The target was aminoglycoside phosphotransferase from Gongylonema pulchrum.

Target sequence: MLKDPWKENYVATLILESGKNCTDAHLTVGAYGDEDIHFLLDFDMAYLGADEALYEKYRKDIRRESAHLNDDDYRQQRLKVLTLFMQIPNIYATKQLRERFEAQARQNIAKEITELSK

Starting minibinder sequence: SSPRFDDEEDYRRLLGMIAYIFRLLLDNGIDLEEALDIMLAVSDLLIQKSIRTRERFHREVARHVYRNEGRSLREQARRLARFVKRLLRKYSQ

This is the structural model for those sequences.
Amino acid sequence: MLKDPWKENYVATLILESGKNCTDAHLTVGAYGDEDIHFLLDFDMAYLGADEALYEKYRKDIRRESAHLNDDDYRQQRLKVLTLFMQIPNIYATKQLRERFEAQARQNIAKEITELSK
Amino acid sequence: SSPRFDDEEDYRRLLGMIAYIFRLLLDNGIDLEEALDIMLAVSDLLIQKSIRTRERFHREVARHVYRNEGRSLREQARRLARFVKRLLRKYSQ
């Protein structure tokens, strides 16, 4: 029987903290986080900062995974999510991943919002 | 909370694995930039693959971790970093 080698209490702690989608590091211009939770949140968001070609591939993959939604429902849900990212000061909490991904992520998101709004 | 994960159990399993790998590497001598490159590659792979493939990847990592429990933490981190890099190549083909 497969056993999970990572401690259940540690995982539960991280899940509880990740349930807060935004930390102080996301909400304050120029602030950074350097704790495990900040890196884990940034890993979840790294795909947003892919180069343009790879981002387009992720967009198509995300659409296919939401095939149960008609085009209007998908468009509305996607626009809500993307608009929230554009409203927060920092998409990435850590200095390392913000430097790597923030600018490209905002470009990708803005382009997708424009395309979904047509 | 991730738009790429739609199953709570799948998300919790992957988060646990990612957190464990990252913390083990950082605490035991792996450079931050190398650890970040590894974790970003893992995250990218897991986003691109089916739930069955994610489960298989998780199982392989867990098995490796159990096989190496008796080693020093520094040796566990070195071996895990090497093993995960090998898995990333395997699953990229």
């Amino acid at each position: 029987m497969l056993k999970d080698p990572w401690k259940e209490n540690y995982v539960a702690t991280l899940i509880l903290e990740s349930g807060k989608n935004c930390t102080d590091a996301h909400l304050t211009v120029g602030a950074y986080g350097d704790e495990d939770i900040h890196f884990l949140l940034d890993f979840d968001m790294a795909y947003l900062g892919a180069d343009e070609a790879l981002y387009e591939k992720y967009r198509k993959d995300i659409r296919r995974e939401s095939a149960h939604l008609n085009d209007d429902d998908y468009r509305q849900q996607r626009l809500k999510v993307l608009t929230l990212f554009m409203q927060i000061p920092n998409i990435y909490a850590t200095k390392q991943l913000r430097e790597r991904f923030e600018a490209q992520a905002r470009q990708n998101i803005a382009k997708e919002i424009t395309e979904l709004s047509k | 909370s991730s738009p790429r994960f739609d199953d709570e159990e799948d998300y919790r399993r992957l988060l646990g694995m990612i957190a464990y790998i990252f913390r083990l590497l950082l605490d035991n001598g792996i450079d931050l930039e190398e650890a970040l490159d590894i974790m970003l590659a893992v995250s990218d792979l897991l986003i691109q693959k089916s739930i069955r493939t994610r489960e298989r990847f998780h199982r392989e990592v867990a098995r490796h971790v159990y096989r190496n429990e008796g080693r020093s933490l520094r040796e566990q981190a070195r071996r895990l970093a090497r093993f995960v890099k090998r898995l990333l190549r395997k699953y990229s083909q």

All structures and binding outcomes here were computed, and none was checked by experiment.

The first mutant carried three substitutions in the binder's second helix: p.Asp37Arg, p.Leu40Arg and p.Ile47Val. Asp37 had formed a salt bridge with target Arg100, Leu40 had nestled among target Phe43, Leu97, Arg100 and Phe101, and Ile47 had rested on target Tyr47 and Tyr58. Were the binder to take on all three, the predicted result would be a large loss of binding. No reliable bound arrangement emerged. Placing positive charges beside target Arg100 probably hurt, although no substitution was tested alone. The starting design remained the parent, the best design so far and the basis for the next mutant.

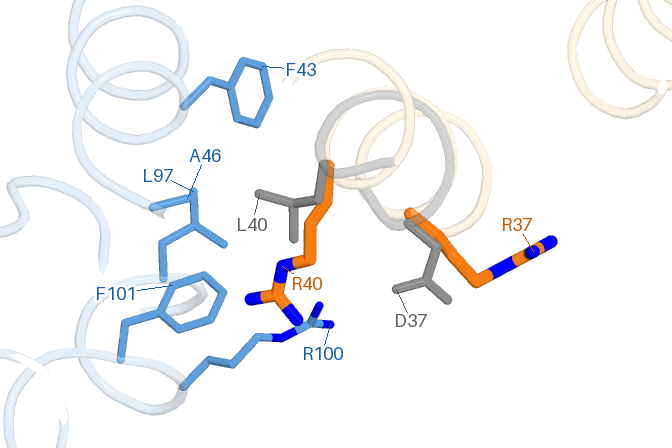
Binder p.Leu40Arg and p.Asp37Arg are laid onto the parent's pose near target Phe43, Leu97, Arg100 and Phe101, with old side chains gray, new ones orange and target residues blue. The close-ups each come from a single predicted structure, whose polar contacts are dashed; the text follows the consensus of the predictions, so the two can differ.

In the binder's first helix, p.Arg23Tyr replaced an arginine that had made a salt bridge with target Asp36. The mutant's predicted grip on the target loosened sharply. Its position on the target was uncertain, but a neutral tyrosine presumably could not make up for the missing charge pair.

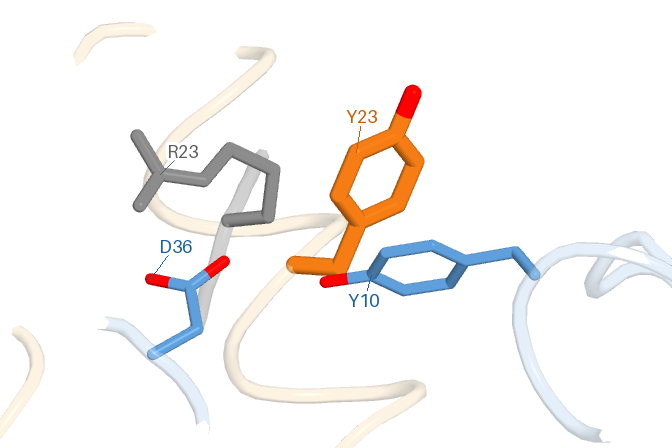
Binder p.Arg23Tyr is laid onto the parent's pose beside target Tyr10 and Asp36.

With p.Arg23Met, the same partner of target Asp36 became a flexible, unbranched methionine. By prediction, this mutant should bind far less tightly than the parent. It could not be placed with confidence, suggesting that length and flexibility were not enough at this position.

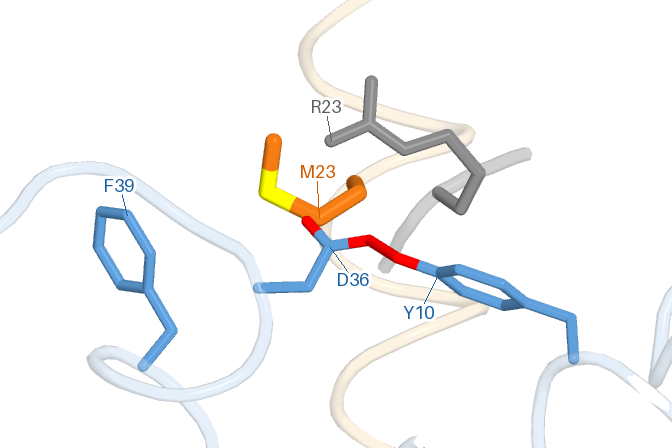
Binder p.Arg23Met is shown with target Tyr10, Asp36 and Phe39.

The next mutant combined p.Ser1Gln, p.Arg12Phe and p.Asp44Trp. In the binder, Ser1 of the opening loop had made no lasting contact, Arg12 of the first helix had leaned on target Ile15, and Asp44 of the second had hydrogen-bonded to target Tyr58. The modelled interaction with the target suffered.

Gln1 stayed free, Phe12 met target Ala12 and Ile15, and Trp44 lay against target Leu54, Lys57 and Tyr58. The binder also shifted: its Arg13 gained a salt bridge to target Glu8 and its Leu26 reached target Phe39, while its Leu36 left target Phe39, Phe43 and Gln96. The new contacts may have been worth less than the hydrophobic packing they displaced.

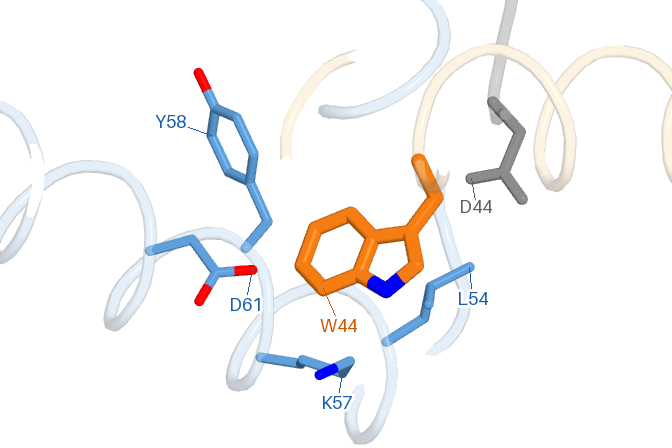
Binder p.Asp44Trp is shown with target Leu54, Lys57, Tyr58 and Asp61.

The substitution p.Arg23Phe put an aromatic ring where the binder's arginine had paired with target Asp36. Binding was expected to be much weaker than the parent's. No dependable complex was obtained, plausibly because phenylalanine offered the carboxylate neither a charge nor a conventional hydrogen bond.

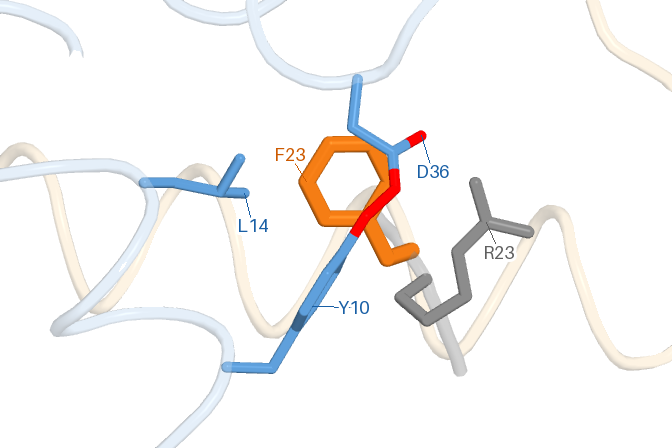
Binder p.Arg23Phe is shown with target Tyr10, Leu14 and Asp36.

Another mutant joined p.Arg23Tyr to p.Met39Val and p.Ser43Ile in the second helix. Binder Arg23 had bridged to target Asp36, while Met39 had pressed against target Phe43 and Ser43 had only grazed that ring. Were the binder to adopt this set, computed binding would fall steeply. The bound geometry was unresolved. Since p.Arg23Tyr had done similar harm alone, the result showed only that the other substitutions did not rescue it.

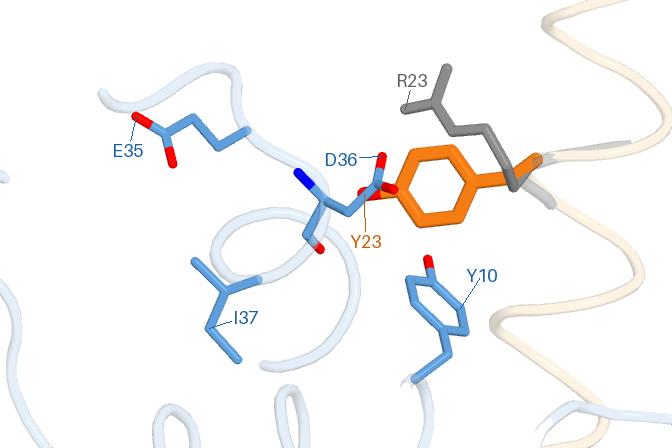
Binder p.Arg23Tyr from the combined mutant is laid onto the parent's pose near target Tyr10, Glu35, Asp36 and Ile37.

In the first helix, p.Phe22Asp exchanged a binder ring that had sat against target Phe39 and Phe43 for a small acid. The modelled grip slackened greatly, and no trustworthy placement was found. Aspartate is costly to strip of water, so it was probably ill suited to this aromatic patch, and nearby target Asp36 may have repelled it.

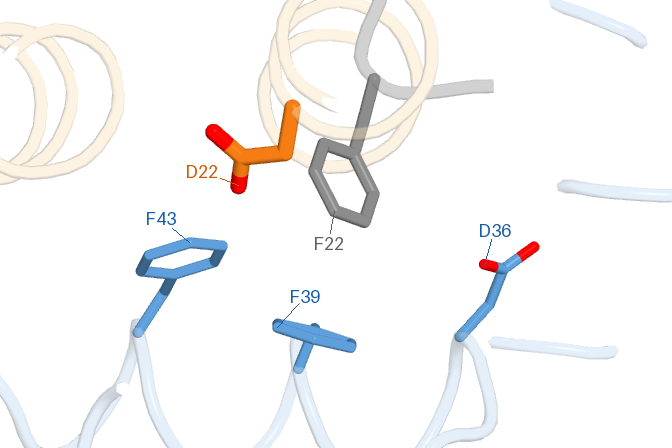
Binder p.Phe22Asp is shown with target Asp36, Phe39 and Phe43.

The substitution p.Phe22Leu kept a hydrophobic side chain at the binder position facing target Phe39 and Phe43. This mutant should, according to the prediction, bind much less tightly than the parent. It too lacked a well-defined complex. Hydrophobicity alone seemed insufficient, and the size or flat face of the ring probably mattered.

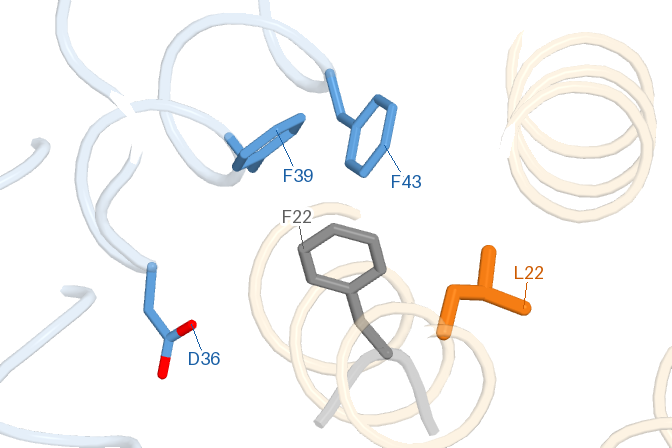
Binder p.Phe22Leu is shown with target Asp36, Phe39 and Phe43.

In the second helix, p.Met39Phe altered another binder residue that had touched target Phe43. The predicted interaction suffered badly. There was no reliable structure to inspect, but a rigid ring may have been unable to fit a space to which methionine could adapt.

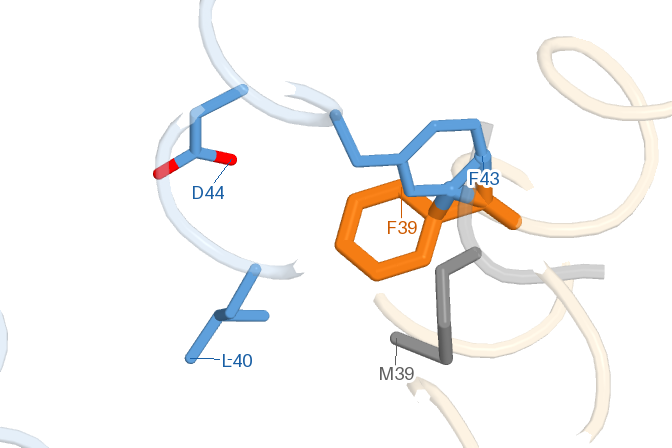
Binder p.Met39Phe is shown with target Leu40, Phe43 and Asp44.

The substitutions p.Ser2Asn, p.Gly16Ile and p.Ala19Tyr came together. Binder Ser2, in the loop, had no stable partner; in the first helix, Gly16 had brushed target Trp6 and Val11, and Ala19 had rested on target Leu40. Expected binding was far weaker than the parent's, and the mutant had no clear placement. Bulky replacements for small residues could have held the helix away from the target, although their separate effects were unknown.

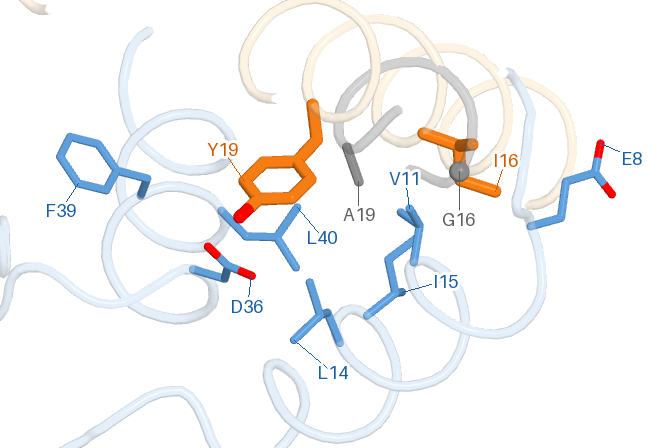
Binder p.Ala19Tyr and p.Gly16Ile are shown with target residues including Val11, Ile15, Phe39 and Leu40.

With p.Arg23Lys, the binder kept a positive charge where arginine had paired with target Asp36. Were it to take on this substitution, the predicted result would be a severe loss of binding. No convincing complex formed in the model. Charge alone was apparently not enough, which pointed to arginine's longer reach or the hydrogen-bonding geometry of its guanidinium group.

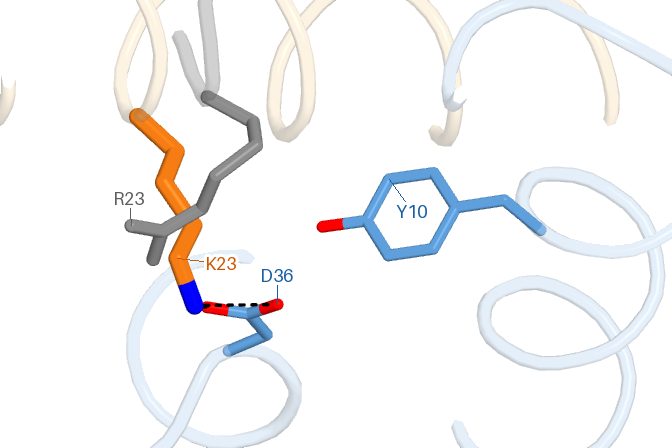
Binder p.Arg23Lys is shown with target Tyr10 and Asp36.

The substitution p.Arg23Gln offered target Asp36 a neutral hydrogen-bond donor in place of its salt-bridge partner. The computed grip loosened drastically, again without a settled bound position. Glutamine is shorter than arginine and uncharged, and its result fitted the inference that this site needed both reach and a guanidinium group.

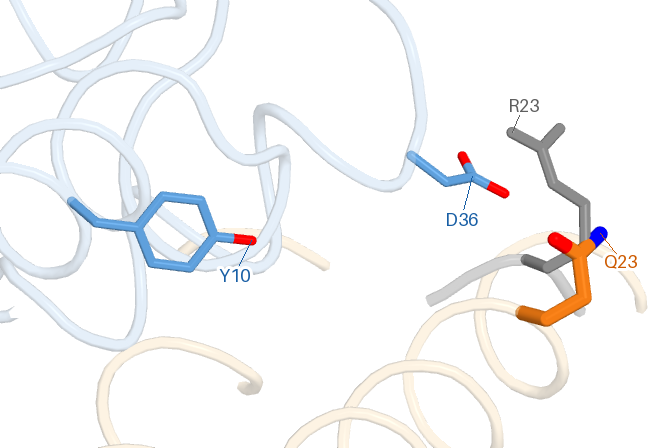
Binder p.Arg23Gln is shown with target Tyr10 and Asp36.

In the first helix, p.Gly16Ala added a methyl group where the binder had made only glancing contact with target Trp6 and Val11. By prediction, this mutant should bind more tightly than the parent. Ala16 settled against target Trp6, and binder Ser43 gained a hydrogen bond to the backbone of target Phe43, although binder Glu33 lost its salt bridge to target Arg100. The methyl may have filled a small gap, and alanine also favors helices more than glycine does. This mutant became the parent.

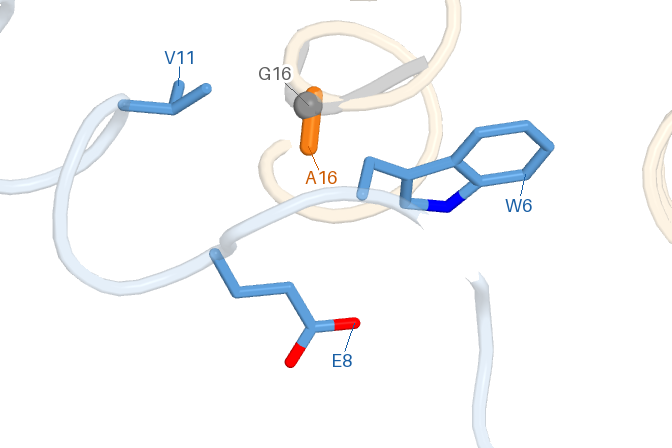
Binder p.Gly16Ala is shown with target Trp6, Glu8 and Val11.

In the binder's opening loop, p.Arg4Phe replaced an arginine that only skimmed target Glu65 in the current parent. The predicted interaction benefited greatly. Phe4 tucked in among target Tyr47, Tyr58, Asp61 and Ile62, and neighboring binder Pro3 gained contact with target Ile62. The ring probably anchored the loop on a largely aromatic and aliphatic surface that arginine had used poorly. The substitution was carried forward alongside p.Gly16Ala.

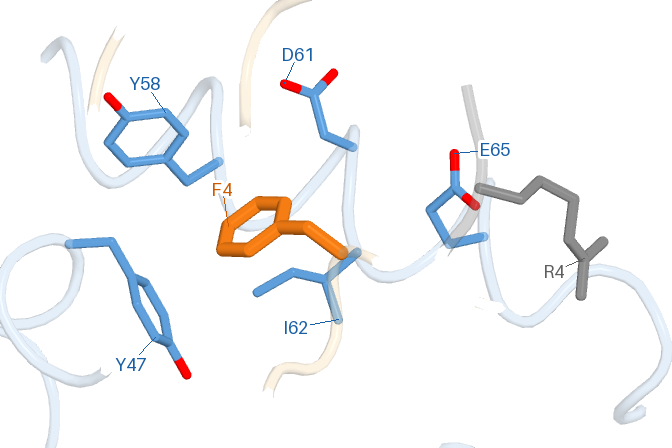
Binder p.Arg4Phe is shown with target Tyr47, Tyr58, Asp61, Ile62 and Glu65, with the old binder laid onto the new pose.

The reversion p.Ala16Gly then removed the binder methyl that lay against target Trp6. Binding was expected to be about on par with the parent's. Gly16 only lightly touched target Trp6 and Ala12, while a backbone hydrogen bond appeared between binder Arg13 and target Trp6. That bond may have compensated, or the methyl may have mattered less once binder Phe4 was present; the value of a substitution can depend on its background. The parent kept Ala16.

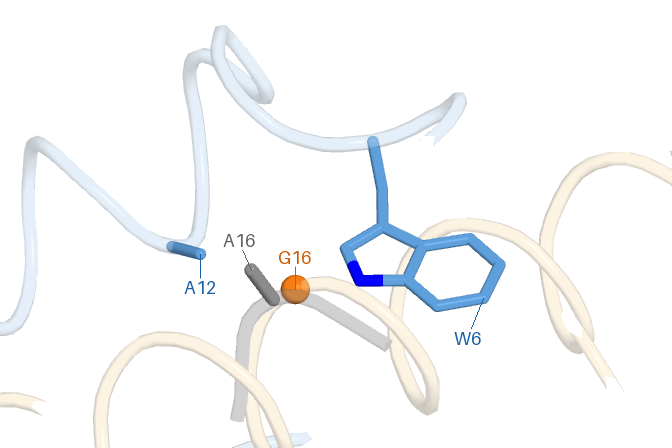
Binder p.Ala16Gly is shown with target Trp6 and Ala12.

Three first-helix substitutions followed together: p.Leu14Phe, p.Ile18Leu and p.Leu26Lys. Binder Leu14 and Leu26 had made no persistent target contact, whereas Ile18 had leaned on target Phe43. Were the binder to take on this trio, the predicted result would be an improvement in binding.

Lys26 formed a salt bridge with target Asp36, Leu18 lay against target Leu40, and Phe14 just reached target Asp44. Elsewhere, binder Leu32 lost contact with target Phe39, binder Leu40 left target Phe43, and binder His58 lost a hydrogen bond to target Trp6. The added charge pair was a plausible contributor, but no mutant isolated it. All three substitutions passed into the new parent.

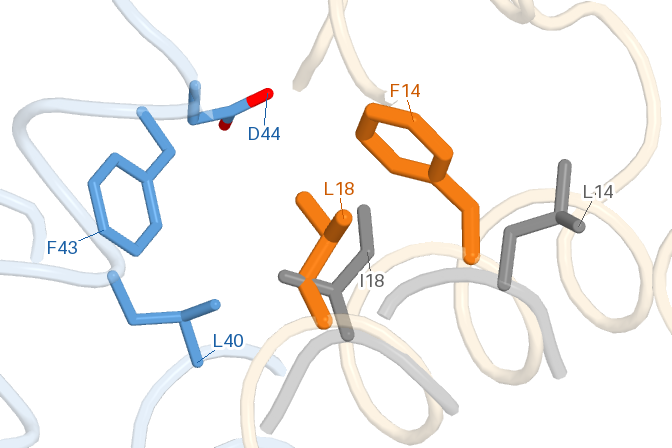
Binder p.Ile18Leu and p.Leu14Phe are shown with target Leu40, Phe43 and Asp44.

The next mutant carried p.Ser1Tyr, p.Ala19Ile and p.Lys26His. Binder Ser1 had grazed target Asn21, Ala19 had sat against target Leu40, and Lys26 had paired with target Asp36. The predicted grip became far looser.

Tyr1 made a backbone hydrogen bond with target Asp44 and Ile19 contacted target Phe39, Leu40 and Phe43, but His26 found no steady partner. Binder Arg12 and Ala16 gained contact with target Ala12 and Glu8, respectively, while binder Glu9 came close to the like charge of target Glu8. Binder Phe4 lost target Asp61, Leu18 lost target Leu40, and Ser43 lost its bond to the target backbone. The missing salt bridge, crowding at position 19 and charge repulsion could each have contributed, and the parent was retained.

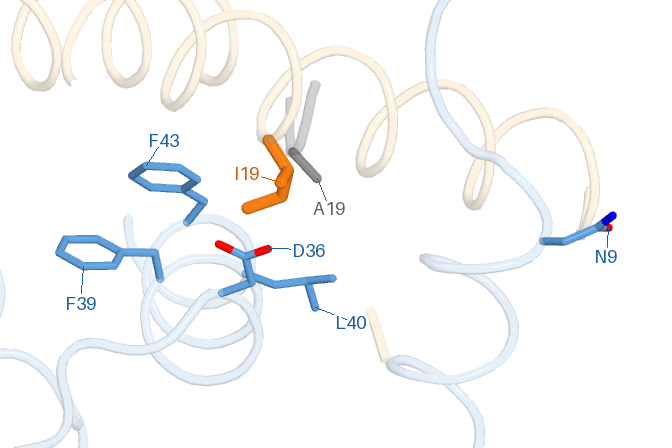
Binder p.Ala19Ile is shown with target Asn9, Asp36, Phe39, Leu40 and Phe43.

In the binder's third helix, p.Ala62Gly removed a methyl group that had rested on target Pro5 and Trp6. This mutant should, by prediction, bind about as well as the parent. Gly62 kept only faint contact with those residues, suggesting that larger binder neighbors did most of the work of holding this target loop. The substitution was not carried forward.

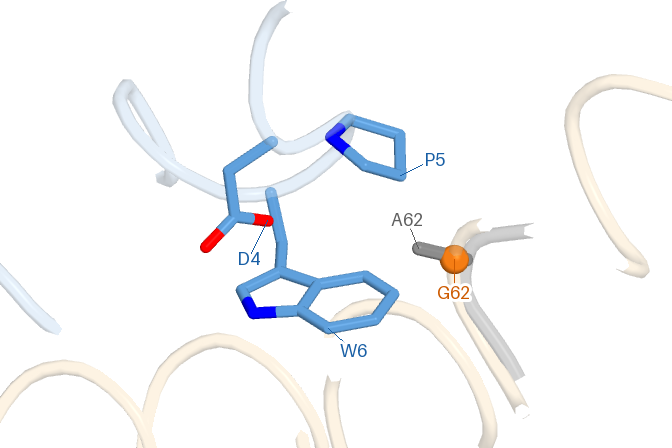
Binder p.Ala62Gly is shown with target Asp4, Pro5 and Trp6.

The best design overall carried p.Arg4Phe, p.Leu14Phe, p.Gly16Ala, p.Ile18Leu and p.Leu26Lys. It was predicted to bind far better than the starting design, and its interface was modelled with confidence.

Its sequence was: SSPFFDDEEDYRRFLAMLAYIFRLLKDNGIDLEEALDIMLAVSDLLIQKSIRTRERFHREVARHVYRNEGRSLREQARRLARFVKRLLRKYSQ

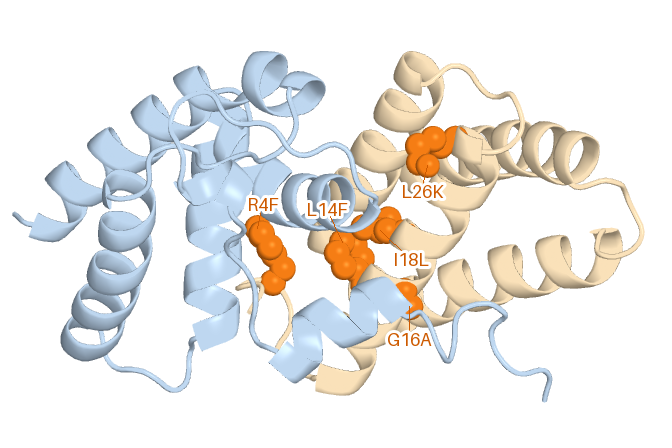
The whole final complex is shown with the target pale blue, the binder pale orange and the side chains that differ from the start as orange spheres.

Taken together, the predictions favored a binder that covered target Phe39, Leu40 and Phe43 with closely fitted hydrophobic side chains and placed positive charge beside target Asp36. On the binder, that meant phenylalanine at position 22, methionine rather than phenylalanine at 39, and arginine at 23, where even lysine fared far worse. Lysine at 26 was favored as part of a set with Phe14 and Leu18. The largest predicted gain came from phenylalanine at binder position 4, facing target Tyr47, Tyr58 and Ile62.

Small residues were favored at binder positions 16 and 19, with alanine at 16 matching or beating glycine, although larger ones were tried only in combinations. Position 62 accepted either alanine or glycine. The best design also kept binder Leu36 against target Phe39 and Phe43, binder Leu40 against target Leu97 and Phe101, and binder Glu33 and Asp37 paired with target Arg100. The predictions argued most directly against replacing binder Arg23 or Phe22, even conservatively. More tentatively, they disfavored positive charge near target Arg100 and bulky additions that gained contacts at the expense of existing packing.